# Mutating a minibinder against EsxT

The target was the ESAT-6-like protein EsxT from Mycobacterium tuberculosis.

Target sequence: MNADPVLSYNFDAIEYSVRQEIHTTAARFNAALQELRSQIAPLQQLWTREAAAAYHAEQLKWHQAASALNEILIDLGNAVRHGADDVAHADRRAAGAWAR

Starting binder: MSPAERERLAERLLRQMRAAGRIVRRELAELRALIRAFKRWERRVERGEFASDEEAARELRRLAREADRLLETAGRDAREWTRLVRAYNRVRA

Co-folded model of the target and the binder:
């Protein structure tokens, strides 16, 4: 038997937990992407030869991919925040029937 | 859609959102492992462990390609996660 508080079903508590997991994961992924970018920046100073030019093209590709992913994770975080706000708004409207 | 049907759909979407989250968290762990690989590469350069700048560049390019593939995959999986969140929001709206 699981001693976790989920022994009794609670849809609202599960929803809240899932939204928090999404927000936390997106934030941690963005932090890891920033760490990756900072790890690479000093390496550019090691390359002054023709081989460095070829490597620079590869760096540009994956910088672009990292930027694209960062934008997607921001959008995911926004979707989570906007959804939570929309649900709260709907609940207030239902509770206050046209009192708004 | 009936209130009961809507509730069952919402529950299914929450489960799918959690599953998508596990996939992206796994990819986060892979990204952190790649960051460690870049740090190891940097140390090898500092210690003179590569036979040439060309060899160092080849290894760094290999790591960069692996990172690009991972980021592309994570992008697709994060998009799917976002779609599931938006579908859930519509059911709950």
């Amino acid at each position: 038997m699981n001693a976790d508080p989920v022994l009794s079903y609670n849809f609202d508590a599960i929803e809240y937990s899932v939204r928090q997991e999404i927000h936390t994961t997106a934030a941690r992924f963005n932090a890891a992407l920033q760490e990756l970018r900072s790890q690479i920046a000093p390496l550019q100073q090691l390359w002054t030869r023709e081989a460095a030019a070829a490597y620079h093209a590869e760096q540009l590709k994956w910088h672009q991919a990292a930027s694209a992913l960062n934008e997607i994770l921001i959008d995911l975080g926004n979707a989570v925040r906007h959804g939570a706000d929309d649900v709260a708004h709907a609940d207030r409207r239902a509770a206050g029937a046209w009192a708004r | 859609m009936s209130p009961a049907e809507r509730e069952r759909l919402a529950e299914r979407l929450l489960r799918q959102m959690r599953a998508a989250g596990r996939i992206v968290r796994r990819e986060l762990a892979e990204l952190r492992a790649l960051i460690r690989a870049f740090k190891r590469w940097e140390r090898r350069v500092e210690r003179g462990e590569f036979a040439s700048d060309e060899e160092a560049a080849r290894e760094l390019r290999r790591l960069a390609r692996e990172a690009d593939r991972l980021l592309e995959t994570a992008g697709r999986d994060a998009r799917e996660w976002t779609r599931l969140v938006r579908a859930y929001n519509r059911v709950r709206a």

All structures and binding changes here were computed, not measured at the bench.

## Mutant 1: E42Y+A78W

On binder helix 1, E42 hydrogen-bonded to target Q39 and touched target L43. On helix 2, A78 grazed target L69, I72 and L73. Basically, the pair pushed predicted binding downward, and the starting design remained the baseline. No reliable pose emerged. Tryptophan may have been too bulky, or the glutamate may have been missed.

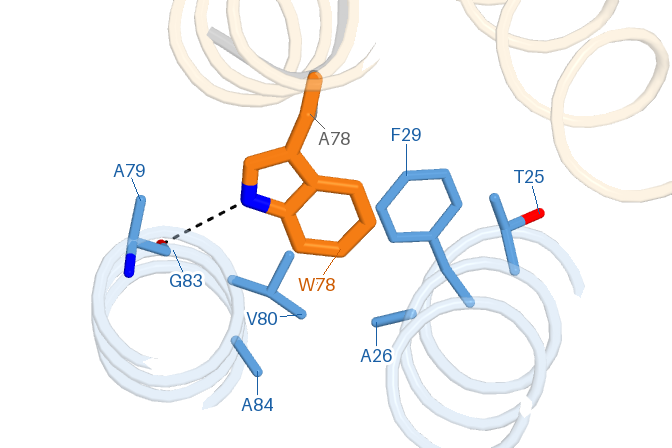
A78W, with the old binder laid onto the new pose, showing the old side chain in gray, the new in orange, and target residues including F29, A79 and V80 in blue. Dashes in these pictures mark polar contacts in a single prediction; the text goes by what most predictions agree on, which may be fewer bonds.

## Mutant 2: D53E+R61K

On binder helix 2, D53 had no steady partner, and R61 brushed target A54, Y55 and E58. Status of the pair: predicted affinity retained, baseline unchanged. E53 reached target W47 and formed a salt bridge with target R49, while K61 leaned on target E58. Packing lost at binder L14 and W41 may have offset this.

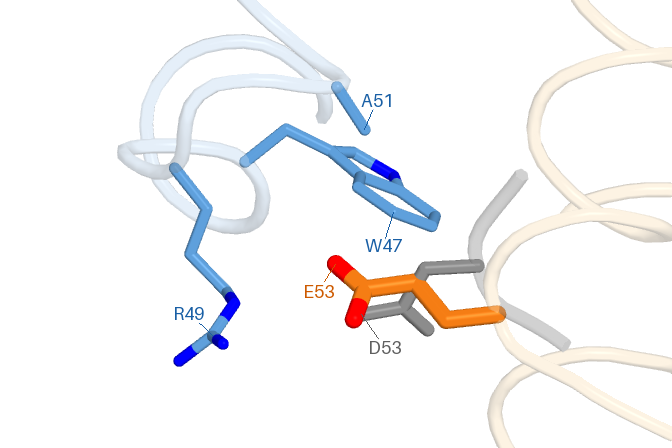
D53E with target W47, R49 and A51.

## Mutant 3: G75F

Binder G75, on helix 2, only skimmed target L69 and I72. The computed guess was that G75F left binding unchanged, so it was not kept. The ring lay against target A68 and I72, but binder L14, M17 and L71 lost contacts, suggesting a trade in packing.

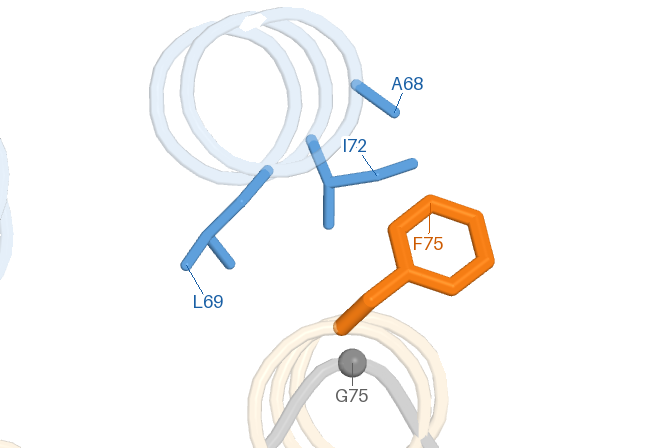
G75F with target A68, L69 and I72.

## Mutant 4: T82F+R92V

Late in binder helix 2, T82 rested on target L76 and R92 formed a salt bridge with target E15. The pair was predicted to disfavor complex formation and was dropped. The pose was uncertain. Valine cannot make that salt bridge, a plausible cost, but neither mutation was tested alone.

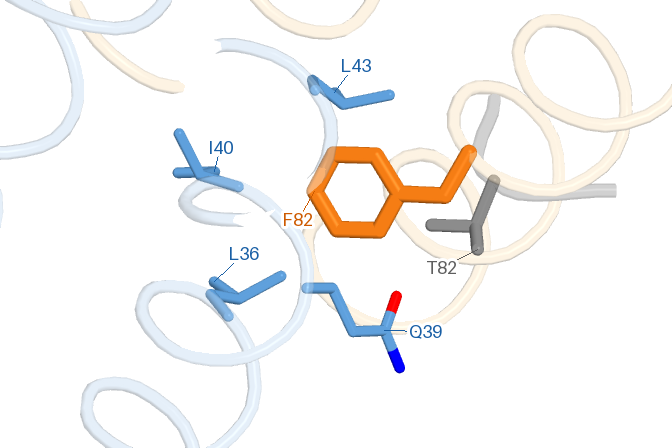
T82F, with the old binder laid onto the new pose, and target L36, Q39, I40 and L43.

## Mutant 5: I35R+L60I+T82Y+V85I

Binder I35, on helix 1, touched target A32, E35 and L36. On helix 2, L60 met target L43, W47 and Y55, T82 met target L76, and V85 met target A79 and V80. As modelled, the set rendered the binder no more or less sticky, and the baseline stood. Without a trustworthy pose, I would not conclude that these side chains fitted well.

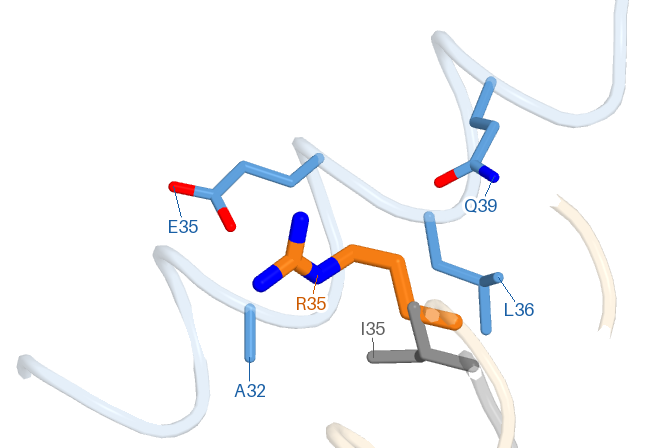
I35R with target A32, E35, L36 and Q39.

## Mutant 6: K39R

Binder K39, on helix 1, formed a salt bridge with target E35 and touched target Q39. Quick pass on K39R: it seemed binding-neutral in the prediction and was left out. Arginine preserved the charge, but the pose was too uncertain to confirm the bridge.

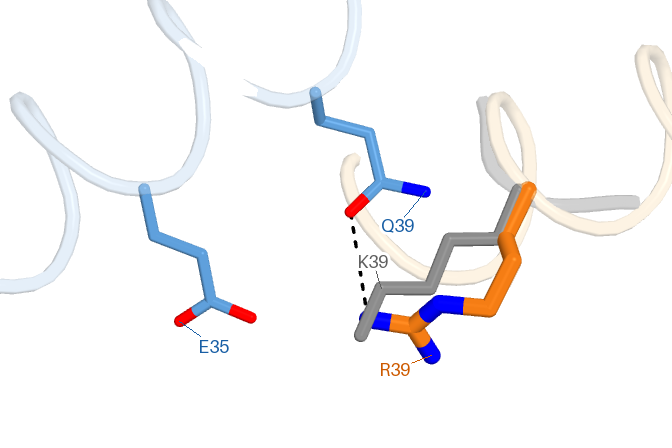
K39R with target E35 and Q39.

## Mutant 7: R18K+R65H

Binder R18, on helix 1, lay against target V18, while R65, on helix 2, grazed target E58. Basically, predicted binding went nowhere, and the baseline stayed. K18 still touched target V18, probably because lysine also has a long aliphatic stem, and H65 remained marginal.

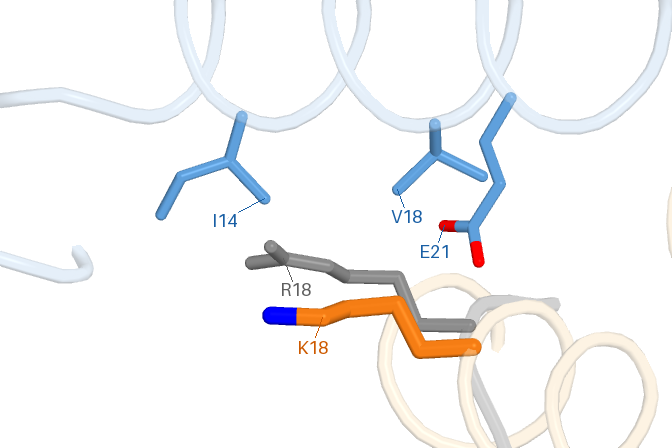
R18K with target I14, V18 and E21.

## Mutant 8: T82I

Binder T82 sat against target L76. Status of T82I: computed affinity about level with the baseline, so not adopted. Isoleucine covered target D75, L76 and A79, but binder R86 lost its contact with target A79. The larger side chain perhaps just redistributed the packing.

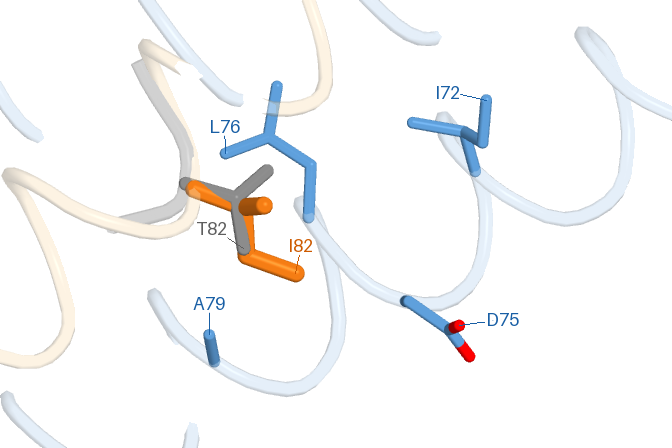
T82I with target I72, D75, L76 and A79.

## Mutant 9: E7L+V24I

On binder helix 1, E7 hardly reached target F11, and V24 touched target F29. The pair was predicted to favor complex formation and became the baseline. L7 settled against target F11, while I24 kept target F29 and added target T25. Leucine probably suited the aromatic ring better than a carboxylate did, and isoleucine offered extra reach, though either could have driven the gain.

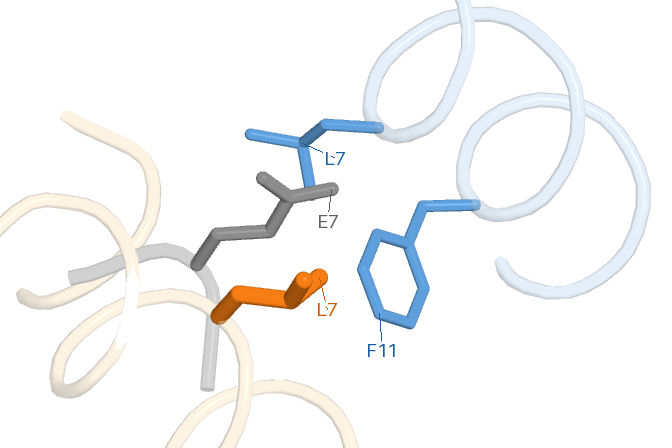
E7L with target L7 and F11.

## Mutant 10: A64F

In the new baseline, A64 on binder helix 2 touched target E58. As modelled, A64F rendered the binder far stickier, and it was carried forward. The ring contacted target I40, E58, Q59 and W62. It likely filled a partly hydrophobic space between the target's helices that a methyl group had left open.

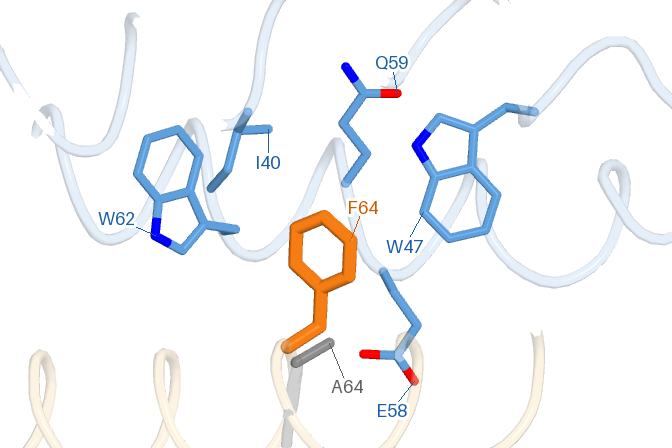
A64F with target I40, W47, E58, Q59 and W62.

## Mutant 11: L60M+R65N

On binder helix 2, L60 now rested on target W47, and R65 had no consistent partner. Quick pass on the pair: it seemed to hurt predicted binding and was discarded. M60 touched target Y55 instead, and N65 stayed unengaged. Farther off, binder R25 lost its salt bridge with target E21, so a broader shift may have contributed.

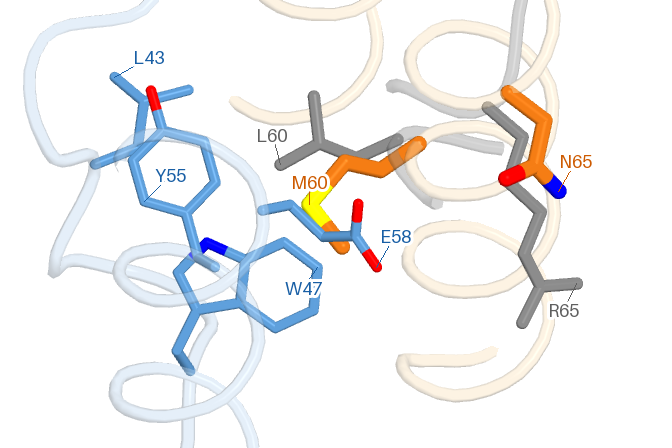
L60M+R65N with target L43, W47, Y55 and E58.

## Mutant 12: G21Y+V85L

Binder G21, on helix 1, skimmed target E21, while V85, on helix 2, sat against target A79 and V80. Basically, the pair pushed computed binding downward and was not kept. Y21 pressed on target E21, and L85 added target I22. Binder R18 replaced R25 in bridging to target E21, leaving binder R25 near the like-charged target R28. That repulsion, plus packing lost at binder I24 and L60, may have outweighed the additions.

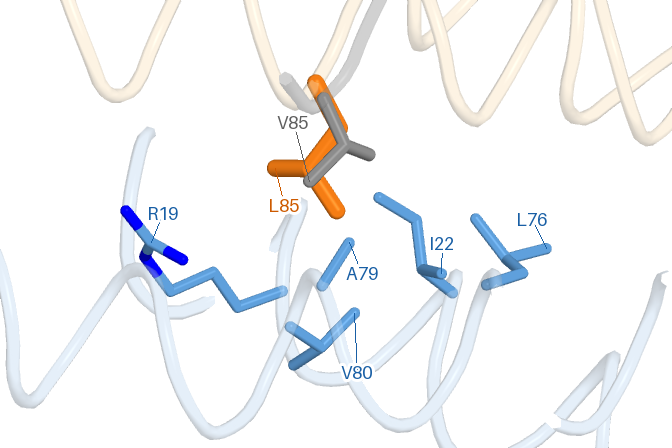
V85L with target R19, I22, L76, A79 and V80.

## Mutant 13: A67S+D68T

Midway along binder helix 2, A67 brushed target W62, and D68 sat near the likewise negative target E58. Status of the pair: predicted affinity slightly improved, making this the baseline. S67 hydrogen-bonded to target W62 and T68 touched target K61, although binder E42 let go of target Q39 and L43. The new bond, relief of charge repulsion, or both could explain the small gain.

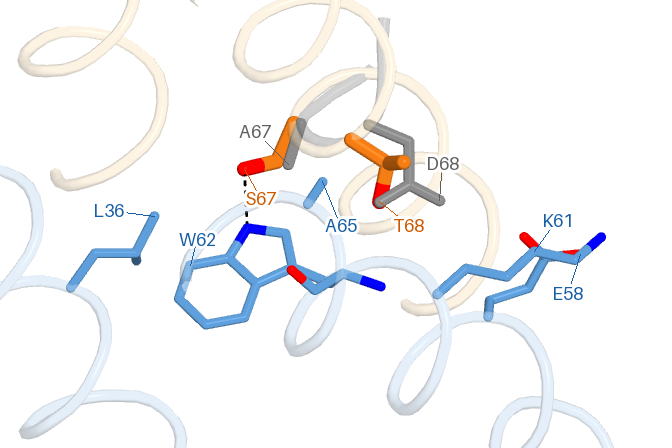
A67S+D68T with target L36, E58, K61, W62 and A65.

## Mutant 14: V45F+R47N+E72R+W81G

V45 and R47, on binder helix 1, had no steady partners. On helix 2, E72 grazed target A65, and W81 lay against target I22, T25 and L76. The computed guess was that the set strengthened binding, so all four were carried forward.

F45 picked up target L46, N47 stayed unengaged, R72 skimmed target K61 and A65, and G81 hardly reached target L76. The new hydrophobic contact may have helped, but the contacts did not explain why losing the tryptophan was tolerated.

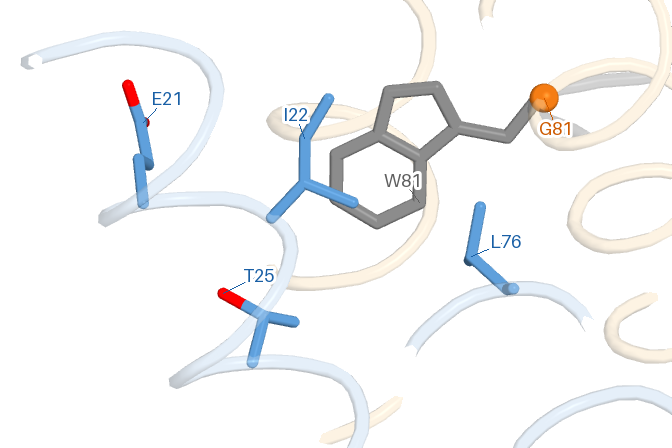
W81G with target E21, I22, T25 and L76.

## Mutant 15: F38V+K39T

On binder helix 1, F38 touched target L36 and I40, while K39 bridged to target E35 and touched target Q39. The pair was predicted to leave complex formation unaffected, and the baseline held. V38 leaned on target Q39, and T39 hydrogen-bonded to it, perhaps compensating for the lost ring and salt bridge.

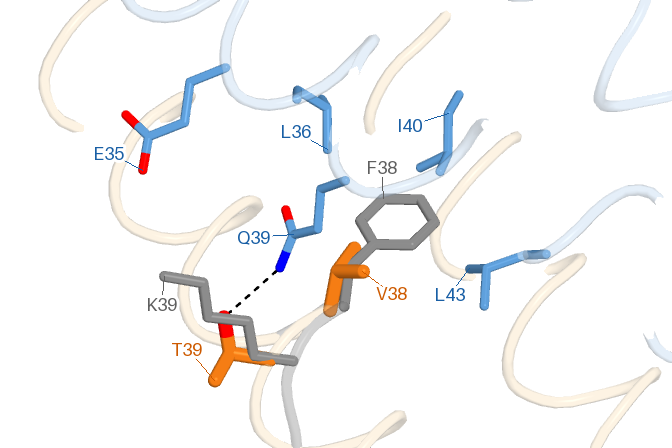
F38V+K39T with target E35, L36, Q39, I40 and L43.

## Mutant 16: F45Y+E49D+T68V+G81L

Binder F45 touched target L46, and E49, in the binder's loop, had no steady partner. Binder T68 met target K61 and hydrogen-bonded to the backbone of target W62, while binder G81 grazed target L76. As modelled, the set made the binder no more or less sticky and was passed over.

Y45 added packing and a hydrogen bond with target W47, and D49 stayed free. V68 traded its hydrogen bond for packing on target W62, and L81 reached target I22 and L76. Losses at binder R61 and F64 may have cancelled any benefit.

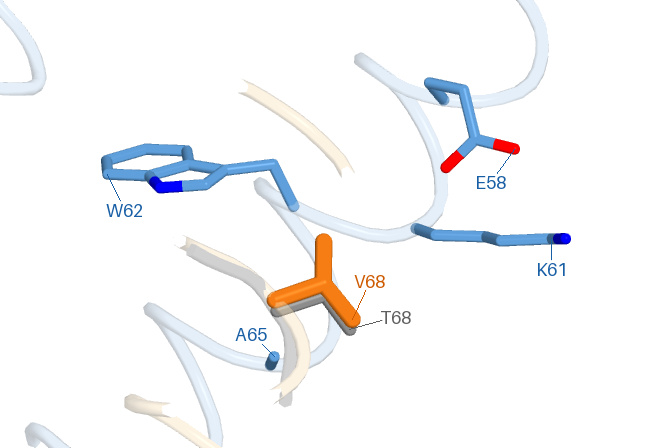
T68V with target E58, K61, W62 and A65.

## Mutant 17: L60M

Binder L60 now contacted target L43, W47 and Y55. Quick pass on L60M: computed to be binding-neutral, and not kept. Methionine retained target L43 and Y55, apparently an adequate hydrophobic substitute. This cast some suspicion on R65N in mutant 11, although the baseline had changed since then.

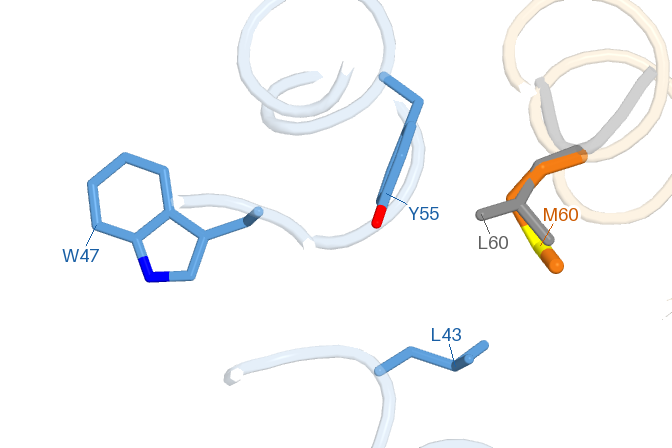
L60M with target L43, W47 and Y55.

## Mutant 18: R32K

Binder R32, on helix 1, only brushed target R28. Basically, R32K moved predicted binding nowhere and was left out. Lysine found no steady partner, consistent with a charge-preserving swap at the rim mattering little.

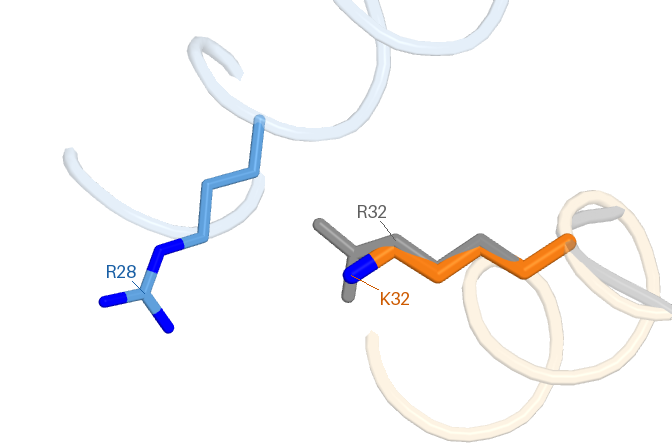
R32K with target R28.

## The resulting design

The best design was mutant 14, carrying E7L+V24I+V45F+R47N+A64F+A67S+D68T+E72R+W81G. It was predicted to bind far better than the starting binder, with a confidently modelled interface.

Final binder: MSPAERLRLAERLLRQMRAAGRIIRRELAELRALIRAFKRWERRFENGEFASDEEAARELRRLFRESTRLLRTAGRDAREGTRLVRAYNRVRA

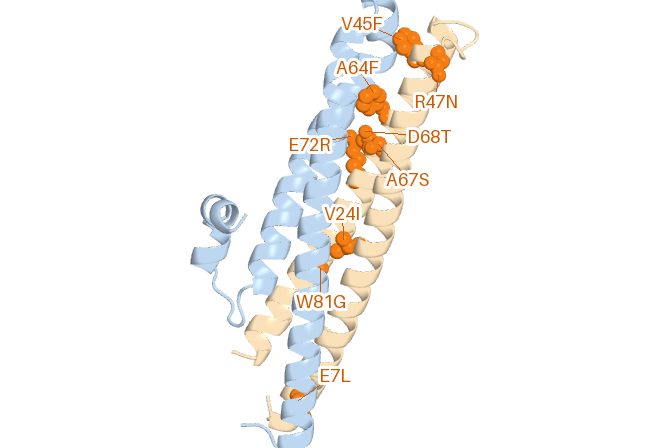
The whole final complex, with the target in pale blue, the binder in pale orange and side chains that differ from the start as orange spheres.

## What EsxT wants from a binder

The predictions favored a long hydrophobic face across both binder helices. The clearest preference was for phenylalanine at binder position 64, which ended up against target I40, Y55, E58, Q59 and W62. Nearby, binder L60 covered target L43, W47 and Y55, and binder L71 met target W62 and L69. On helix 1, aliphatic side chains at 14, 24, 28 and 31 covered the stretch from target F11 to F29, and aromatics at 41 and 45 met target W47 and L46. Binder L7, I24 and F45 were favored only as parts of combinations.

Small, uncharged hydroxyl side chains at binder 67 and 68 were slightly favored together, beside target K61 and W62. Complementary charges lined the final model: binder R22 and R25 with target E21, binder R65 with target E58, and binder R92 with target D12 and E15.

The predictions argued against adding bulk indiscriminately. Large aromatics at binder 21 or 78, and loss of binder R92 alongside T82F, appeared in losing pairs, as did R65N, though none was isolated. Swapping lysine and arginine, or adding hydrophobic contact at binder 75 or 82, brought no predicted gain.